Researcher: How does a nanobody grip a surface that mixes exposed hydrocarbon with charged side chains? Covering the first is favorable, but burying a charge without a partner is costly. Our target is an archaeal DUF5615 domain-containing protein.

Target sequence: MKCKFFCDENITKKLHNTIKNYGFQVDSVRNRKIFGIRNGDLIALLNSENFILITFDKDFLEQKYTVRQGIIIIDVNPNRDEFTIPLFERFLDLLKKDKIDCTNKKIVLNQEFLSNFD

Starting nanobody: QVQLQESGGGVVGPGGSLRLACAFSGRTFSDFIMAWFRQTPGEERDFVAAIFTDPGLASYGDFVEGRFTITRDNAKNTVNLQMNFLKPEDTADYYCAAVDVAEVVLNEIYWGQGTQVTVSS

Modeller: The site spans helical target residues, including Arg32, Asp41, Ala44 and Leu45, and loops carrying Ile34, Ile37, Arg38 and Lys64. Numbering runs sequentially along each chain, with no antibody scheme. All structures and outcomes here come from computed predictions, not measurements. Each trial is compared with the parent sequence, the best design so far.

Researcher: The first trial changes the binder's CDR2: Thr53 to Asp, Asp54 to Met, Leu57 to Ile and Ala58 to Ile. What do those positions touch?

Modeller: Thr53 hydrogen-bonds to target Asp41, Leu57 rests on target Ile34 and Ile37, and the other two only graze the surface. The modelled interaction gets much weaker, with no reliable pose. Placing a carboxylate beside Asp41 is a plausible cause, though no substitution is isolated.

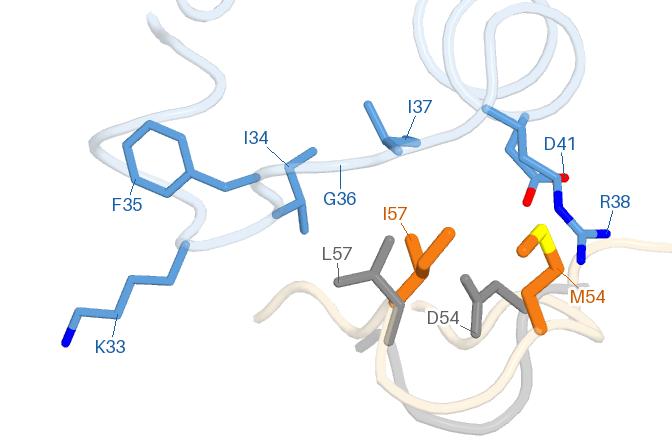
Leu57 to Ile and Asp54 to Met, overlaid on the parent's pose near target Ile34, Ile37 and Asp41, with old side chains gray, new ones orange and target residues blue. Only one of the repeated predictions is pictured each time, with dashes for its possible hydrogen bonds; the discussion ignores those that don't recur across predictions.

Researcher: What about Val101 to His with Val104 to Gln, in CDR3?

Modeller: Val101 brushes target Gly40, Asp41 and Ala44, while Val104 lies against target Lys64. The pair is predicted to be deleterious. The placement becomes uncertain, so I can only suggest that these longer, polar side chains fit poorly.

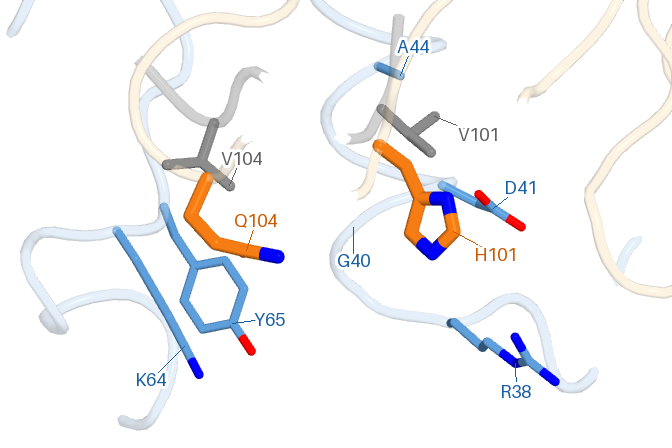
Val101 to His and Val104 to Gln near target Gly40, Asp41 and Lys64.

Researcher: And Thr53 to Val alone?

Modeller: Thr53 engages target Asp41 through both side chain and backbone. The modelled interaction weakens sharply, and no dependable pose remains. Valine has nearly threonine's shape but a methyl in place of the hydroxyl, which suggests that the hydrogen bond to the carboxylate matters.

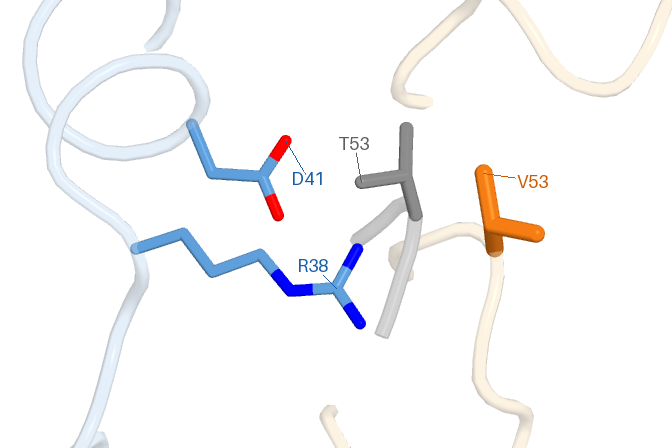
Thr53 to Val on the parent's pose, beside target Arg38 and Asp41.

Researcher: Suppose we combine Ile33 to Val, Thr53 to Ile, Asp54 to Tyr and Leu57 to Phe.

Modeller: Ile33, in CDR1, sits against target Asp41 alongside Thr53 and, loosely, Asp54. Leu57 covers the target's isoleucines. This set is predicted to be strongly deleterious, and the binder finds no clear position. Losing the Thr53 hydroxyl could suffice, so the others cannot be judged.

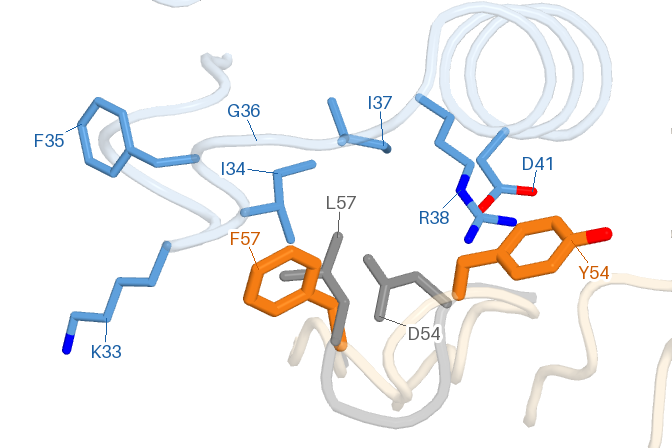
Leu57 to Phe and Asp54 to Tyr on the parent's pose, near target Ile34, Ile37 and Asp41.

Researcher: How does Phe52 to Trp fare?

Modeller: This CDR2 ring nestles among target Ile34, Ile37, Asp41 and Leu45. With tryptophan the modelled interaction is far weaker and the pose unresolved. The mostly hydrophobic patch probably has too little room for the larger indole.

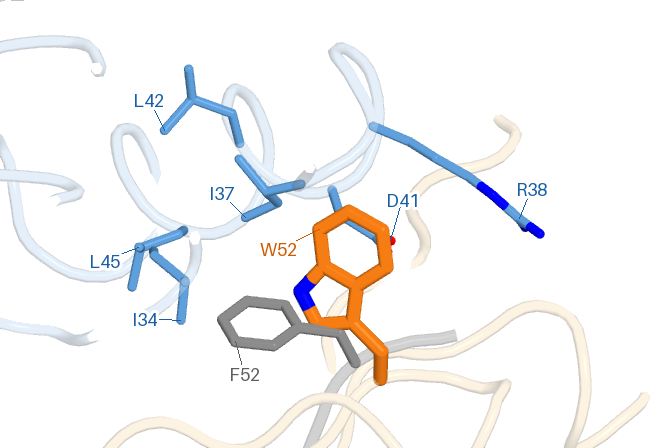
Phe52 to Trp on the parent's pose, among target Ile34, Ile37 and Leu45.

Researcher: Next come Ile33 to Arg, Thr53 to Lys, Asp54 to Met and Val99 to Met.

Modeller: The first three border target Asp41, and Val99 in CDR3 touches target Ala44. Together they are predicted to be highly deleterious, leaving no trustworthy pose. Positive charge might complement Asp41, but long side chains may not fit where the binder lies so close.

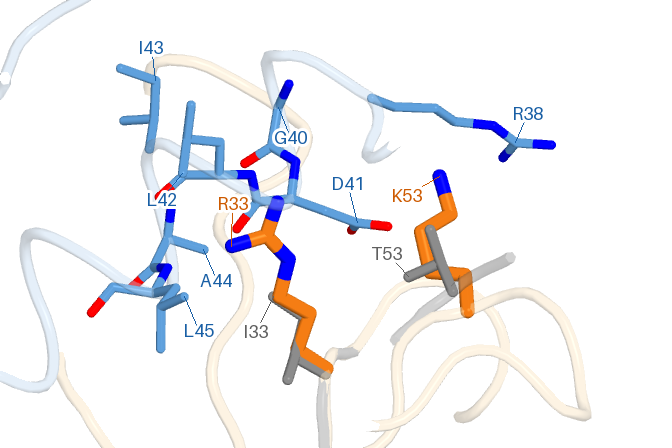
Ile33 to Arg and Thr53 to Lys on the parent's pose, near target Asp41, Ala44 and Leu45.

Researcher: What happens with Ala102 to Thr and Asn107 to Pro?

Modeller: Both are in CDR3, where Ala102 has no lasting target contact and Asn107 hydrogen-bonds to target Asn47. The modelled interaction gets weaker. Without a settled pose, the contacts cannot tell us which substitution is responsible.

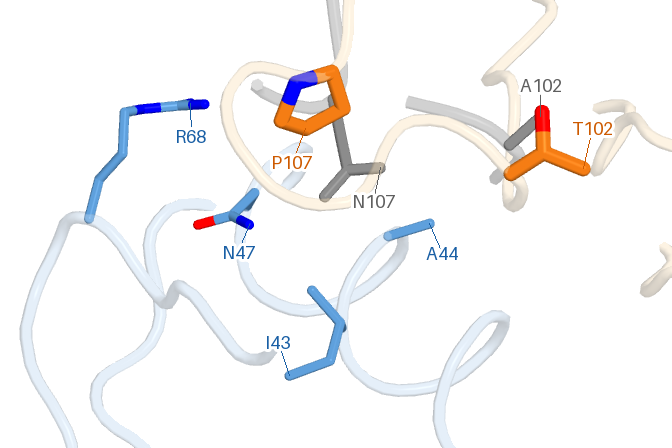
Asn107 to Pro and Ala102 to Thr near target Asn47 and Arg68.

Researcher: Histidine can donate a hydrogen bond. What does Thr53 to His do?

Modeller: It replaces the hydroxyl that meets target Asp41, and the predicted effect is severely deleterious, with no convincing pose. Being a donor is apparently insufficient, and threonine's short reach and small size probably count too.

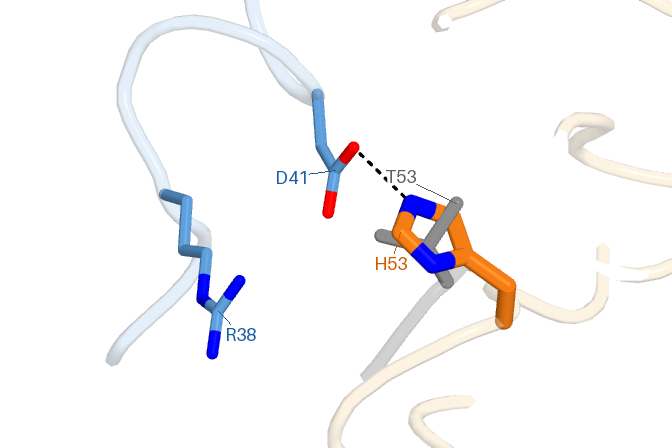
Thr53 to His beside target Arg38 and Asp41.

Researcher: And Ile33 to Arg by itself?

Modeller: Ile33 offers only hydrocarbon to target Asp41. Arginine makes the modelled interaction much weaker, and no stable arrangement emerges. A salt bridge is conceivable, but the charge may instead end up buried near target Ala44 and Leu45.

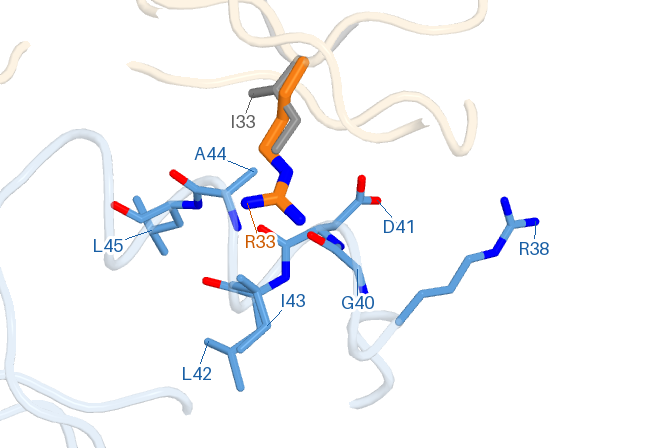
Ile33 to Arg on the parent's pose, near target Asp41, Ala44 and Leu45.

Researcher: Consider Ser59 to Ile, Val99 to Ser, Val101 to Asn and Val104 to Gln.

Modeller: Ser59, in CDR2, meets target Arg32. The valines touch target Ala44, the area around Gly40, and Lys64, respectively. A large weakening of the modelled interaction follows, without a credible pose. Lost nonpolar contact or crowding at Arg32 could each contribute.

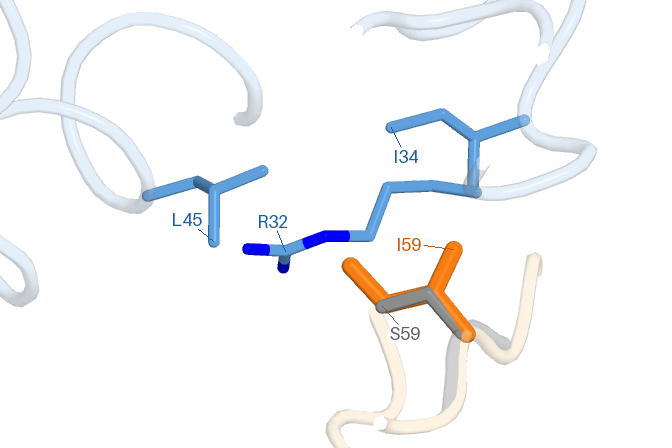
Ser59 to Ile on the parent's pose, near target Arg32, Ile34 and Leu45.

Researcher: What of Thr53 to Lys with Val101 to Arg?

Modeller: Thr53 bonds to target Asp41, and Val101 skims the same helix. The combination is predicted to be very deleterious, and the pose is indeterminate. Any attraction to Asp41 seems unable to offset the added bulk and missing hydroxyl.

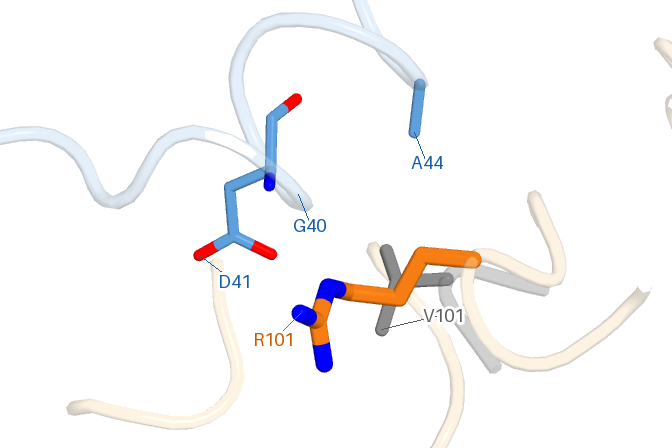
Val101 to Arg on the parent's pose, near target Gly40, Asp41 and Ala44.

Researcher: Now take Ser59 to Arg alone.

Modeller: The small serine lies against target Arg32. The modelled interaction becomes far weaker, with no well-defined complex. Crowding and repulsion between the arginines are both reasonable explanations.

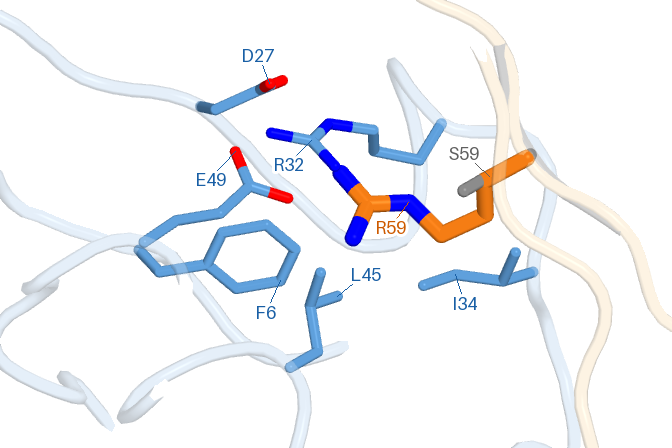
Ser59 to Arg on the parent's pose, near target Arg32 and Glu49.

Researcher: What does Ile33 to Tyr give?

Modeller: Here the parent's isoleucine contacts just target Asp41. The substitution is predicted to be strongly beneficial. Tyr33 lies on target Ala44 and Leu45, so its flat ring probably covers nonpolar helix surface that isoleucine misses. Elsewhere, framework Phe37 gains contact with target Ser48, Ser59 hydrogen-bonds to target Arg32, and Val101 settles on target Gly40. Tyr33 enters the parent sequence.

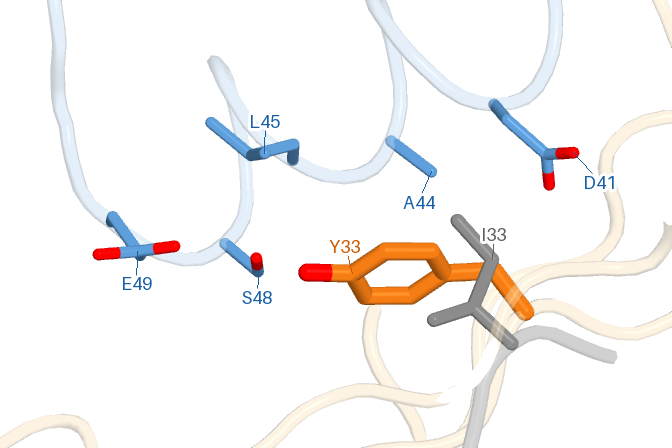
Ile33 to Tyr beside target Asp41, Ala44 and Leu45.

Researcher: On that parent, how about Thr53 to Arg and Glu108 to Leu?

Modeller: Thr53 still bonds to target Asp41, whereas Glu108 in CDR3 has no persistent contact. The modelled interaction weakens greatly and the pose becomes unreliable. Given the other replacements of Thr53, arginine is the likelier culprit.

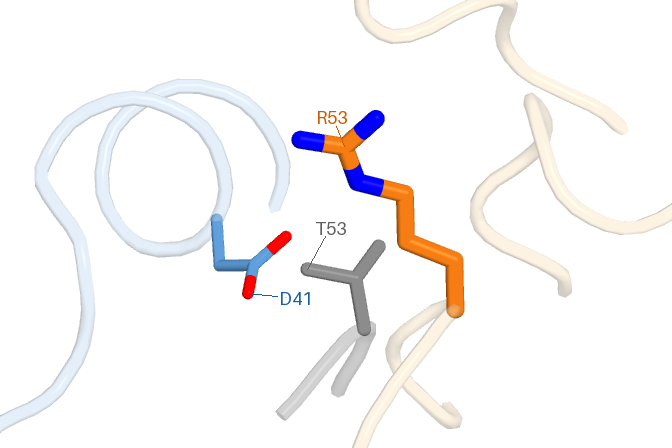
Thr53 to Arg beside target Asp41.

Researcher: And Val101 to Ala with Val104 to Thr?

Modeller: These valines rest on target Gly40 and Lys64, respectively. The modelled interaction gets stronger. Ala101 touches both Gly40 and Asp41, while Thr104 contacts target Ile43 and hydrogen-bonds to the Lys64 backbone. Alanine may let the loop approach the helix, and threonine adds a hydroxyl while keeping valine's shape. Their shares cannot be separated, and both carry forward.

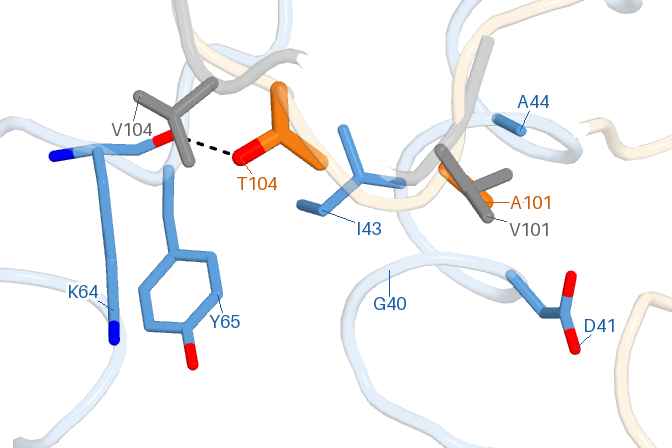
Val104 to Thr and Val101 to Ala near target Gly40, Ile43 and Lys64.

Researcher: Further along CDR3, we have Val105 to Ser, Asn107 to Pro, Glu108 to Lys and Ile109 to Val.

Modeller: In this parent, Val105 touches target Lys64 and bonds through its backbone to target Thr66. Asn107 rests on target Asn47, Ile109 on target Ser48, and Glu108 makes no steady contact. The set is predicted to be beneficial, and all four join the parent sequence.

Ser105 keeps those contacts and adds a backbone-to-backbone hydrogen bond with Lys64. Pro107 lies against Asn47, Thr66 and Arg68, its backbone bonding to Arg68. Val109 stays on Ser48, Lys108 remains unengaged, and Thr104 now reaches target Tyr65. CDR3 seems better aligned with the target loop, though no substitution earns individual credit. Pro107 also appears in an earlier deleterious pair, so context evidently matters.

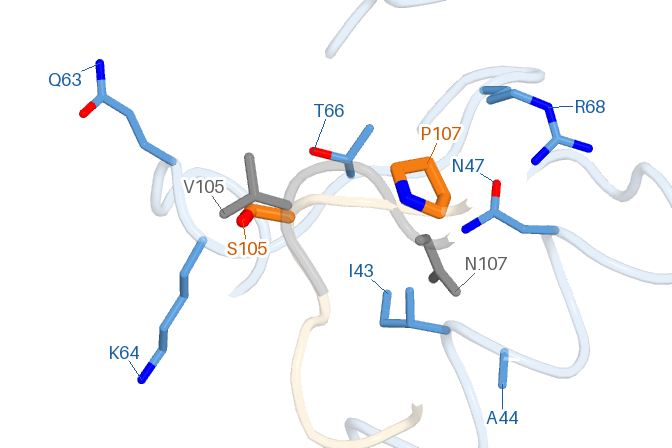
Asn107 to Pro and Val105 to Ser near target Asn47, Lys64, Thr66 and Arg68.

Researcher: What about Leu57 to Tyr?

Modeller: Leu57 now only grazes target Ile37. The substitution is predicted to be neutral, so the parent keeps leucine. Tyr57 covers target Ile34 and Ile37 and hydrogen-bonds to the target's Phe35 backbone, while Tyr33 gains contact with Asp41. These extra contacts do not explain the unchanged outcome.

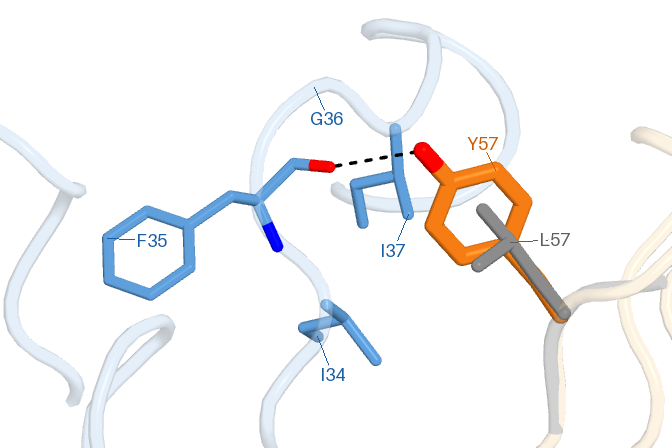
Leu57 to Tyr near target Ile34, Phe35 and Ile37.

Researcher: And Asp54 to Trp with Ser105 to His?

Modeller: In the current parent, Asp54 forms a salt bridge with target Arg38, and Ser105 makes backbone bonds to target Lys64 and Thr66. The modelled interaction gets much weaker. The binder shifts, with Trp54 spreading over target Ile34 through Ile37 and keeping the backbone bond to Asp41. The salt bridge goes, and His105 merely touches Lys64. Tyr33 leaves target Leu45, and Phe37 leaves target Ser48 and Glu49. New contacts from the binder's Phe47, Phe52 and Leu57 apparently cannot compensate, and either substitution could be responsible.

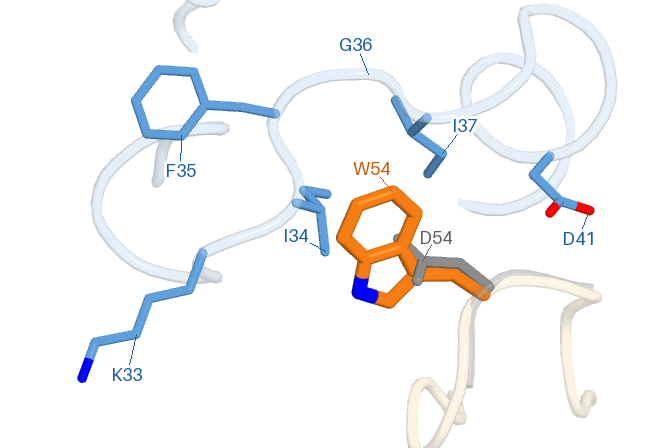
Asp54 to Trp near target Ile34, Phe35 and Ile37, with the old binder laid onto the new pose.

Researcher: What does Tyr33 to Ile do with the reworked CDR3?

Modeller: Tyr33 covers target Ala44 and Leu45. Reverting it is predicted to be strongly deleterious, and the pose loses definition. The CDR3 substitutions apparently cannot stand in for the ring.

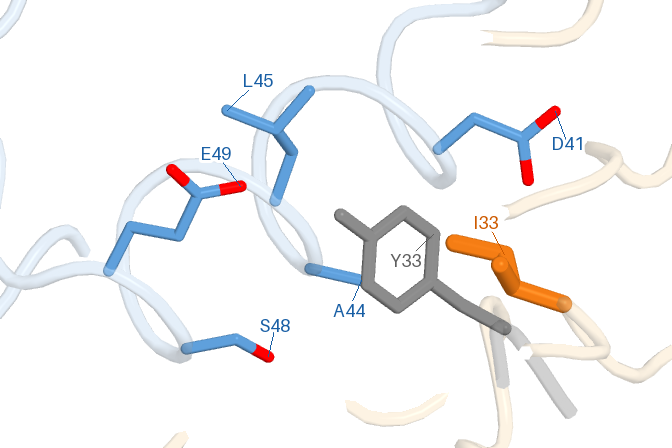
Tyr33 to Ile near target Ala44 and Leu45.

Researcher: Which design comes out best?

Modeller: The one carrying Tyr33, Ala101, Thr104, Ser105, Pro107, Lys108 and Val109. Its modelled interaction is far stronger than the starting design's, and its interface is predicted with confidence.

Final sequence: QVQLQESGGGVVGPGGSLRLACAFSGRTFSDFYMAWFRQTPGEERDFVAAIFTDPGLASYGDFVEGRFTITRDNAKNTVNLQMNFLKPEDTADYYCAAVDAAETSLPKVYWGQGTQVTVSS

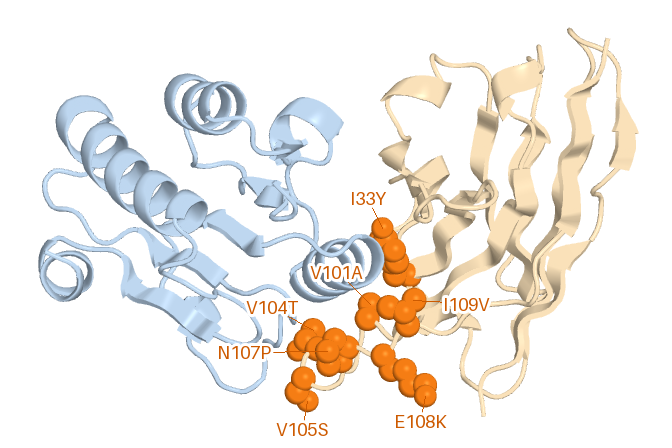
The whole final complex, with the target pale blue, the binder pale orange and side chains that differ from the start as orange spheres.

Researcher: So what does this target want from a binder?

Modeller: The predictions favor a tyrosine at binder position 33 over target Ala44 and Leu45, Phe52 against target Ile34 and Ile37, and the compact hydroxyl of Thr53 at target Asp41. Single substitutions support these choices, and also favor the small Ser59 over arginine beside target Arg32. Framework Phe37 and Phe47 add contacts around target Glu49, but are not varied here.

Grouped substitutions give less certain support to Asp54 opposite target Arg38, a small residue at 101, and Thr104, Ser105 and Pro107 forming hydrogen bonds along the target loop from Lys64 to Arg68.

The predictions disfavor replacing Thr53, enlarging Phe52, putting arginine at 33 or 59, and surrounding Asp41 with long, positively charged side chains. Close fit and well-placed hydrogen bonds appear to count for more than added bulk or charge.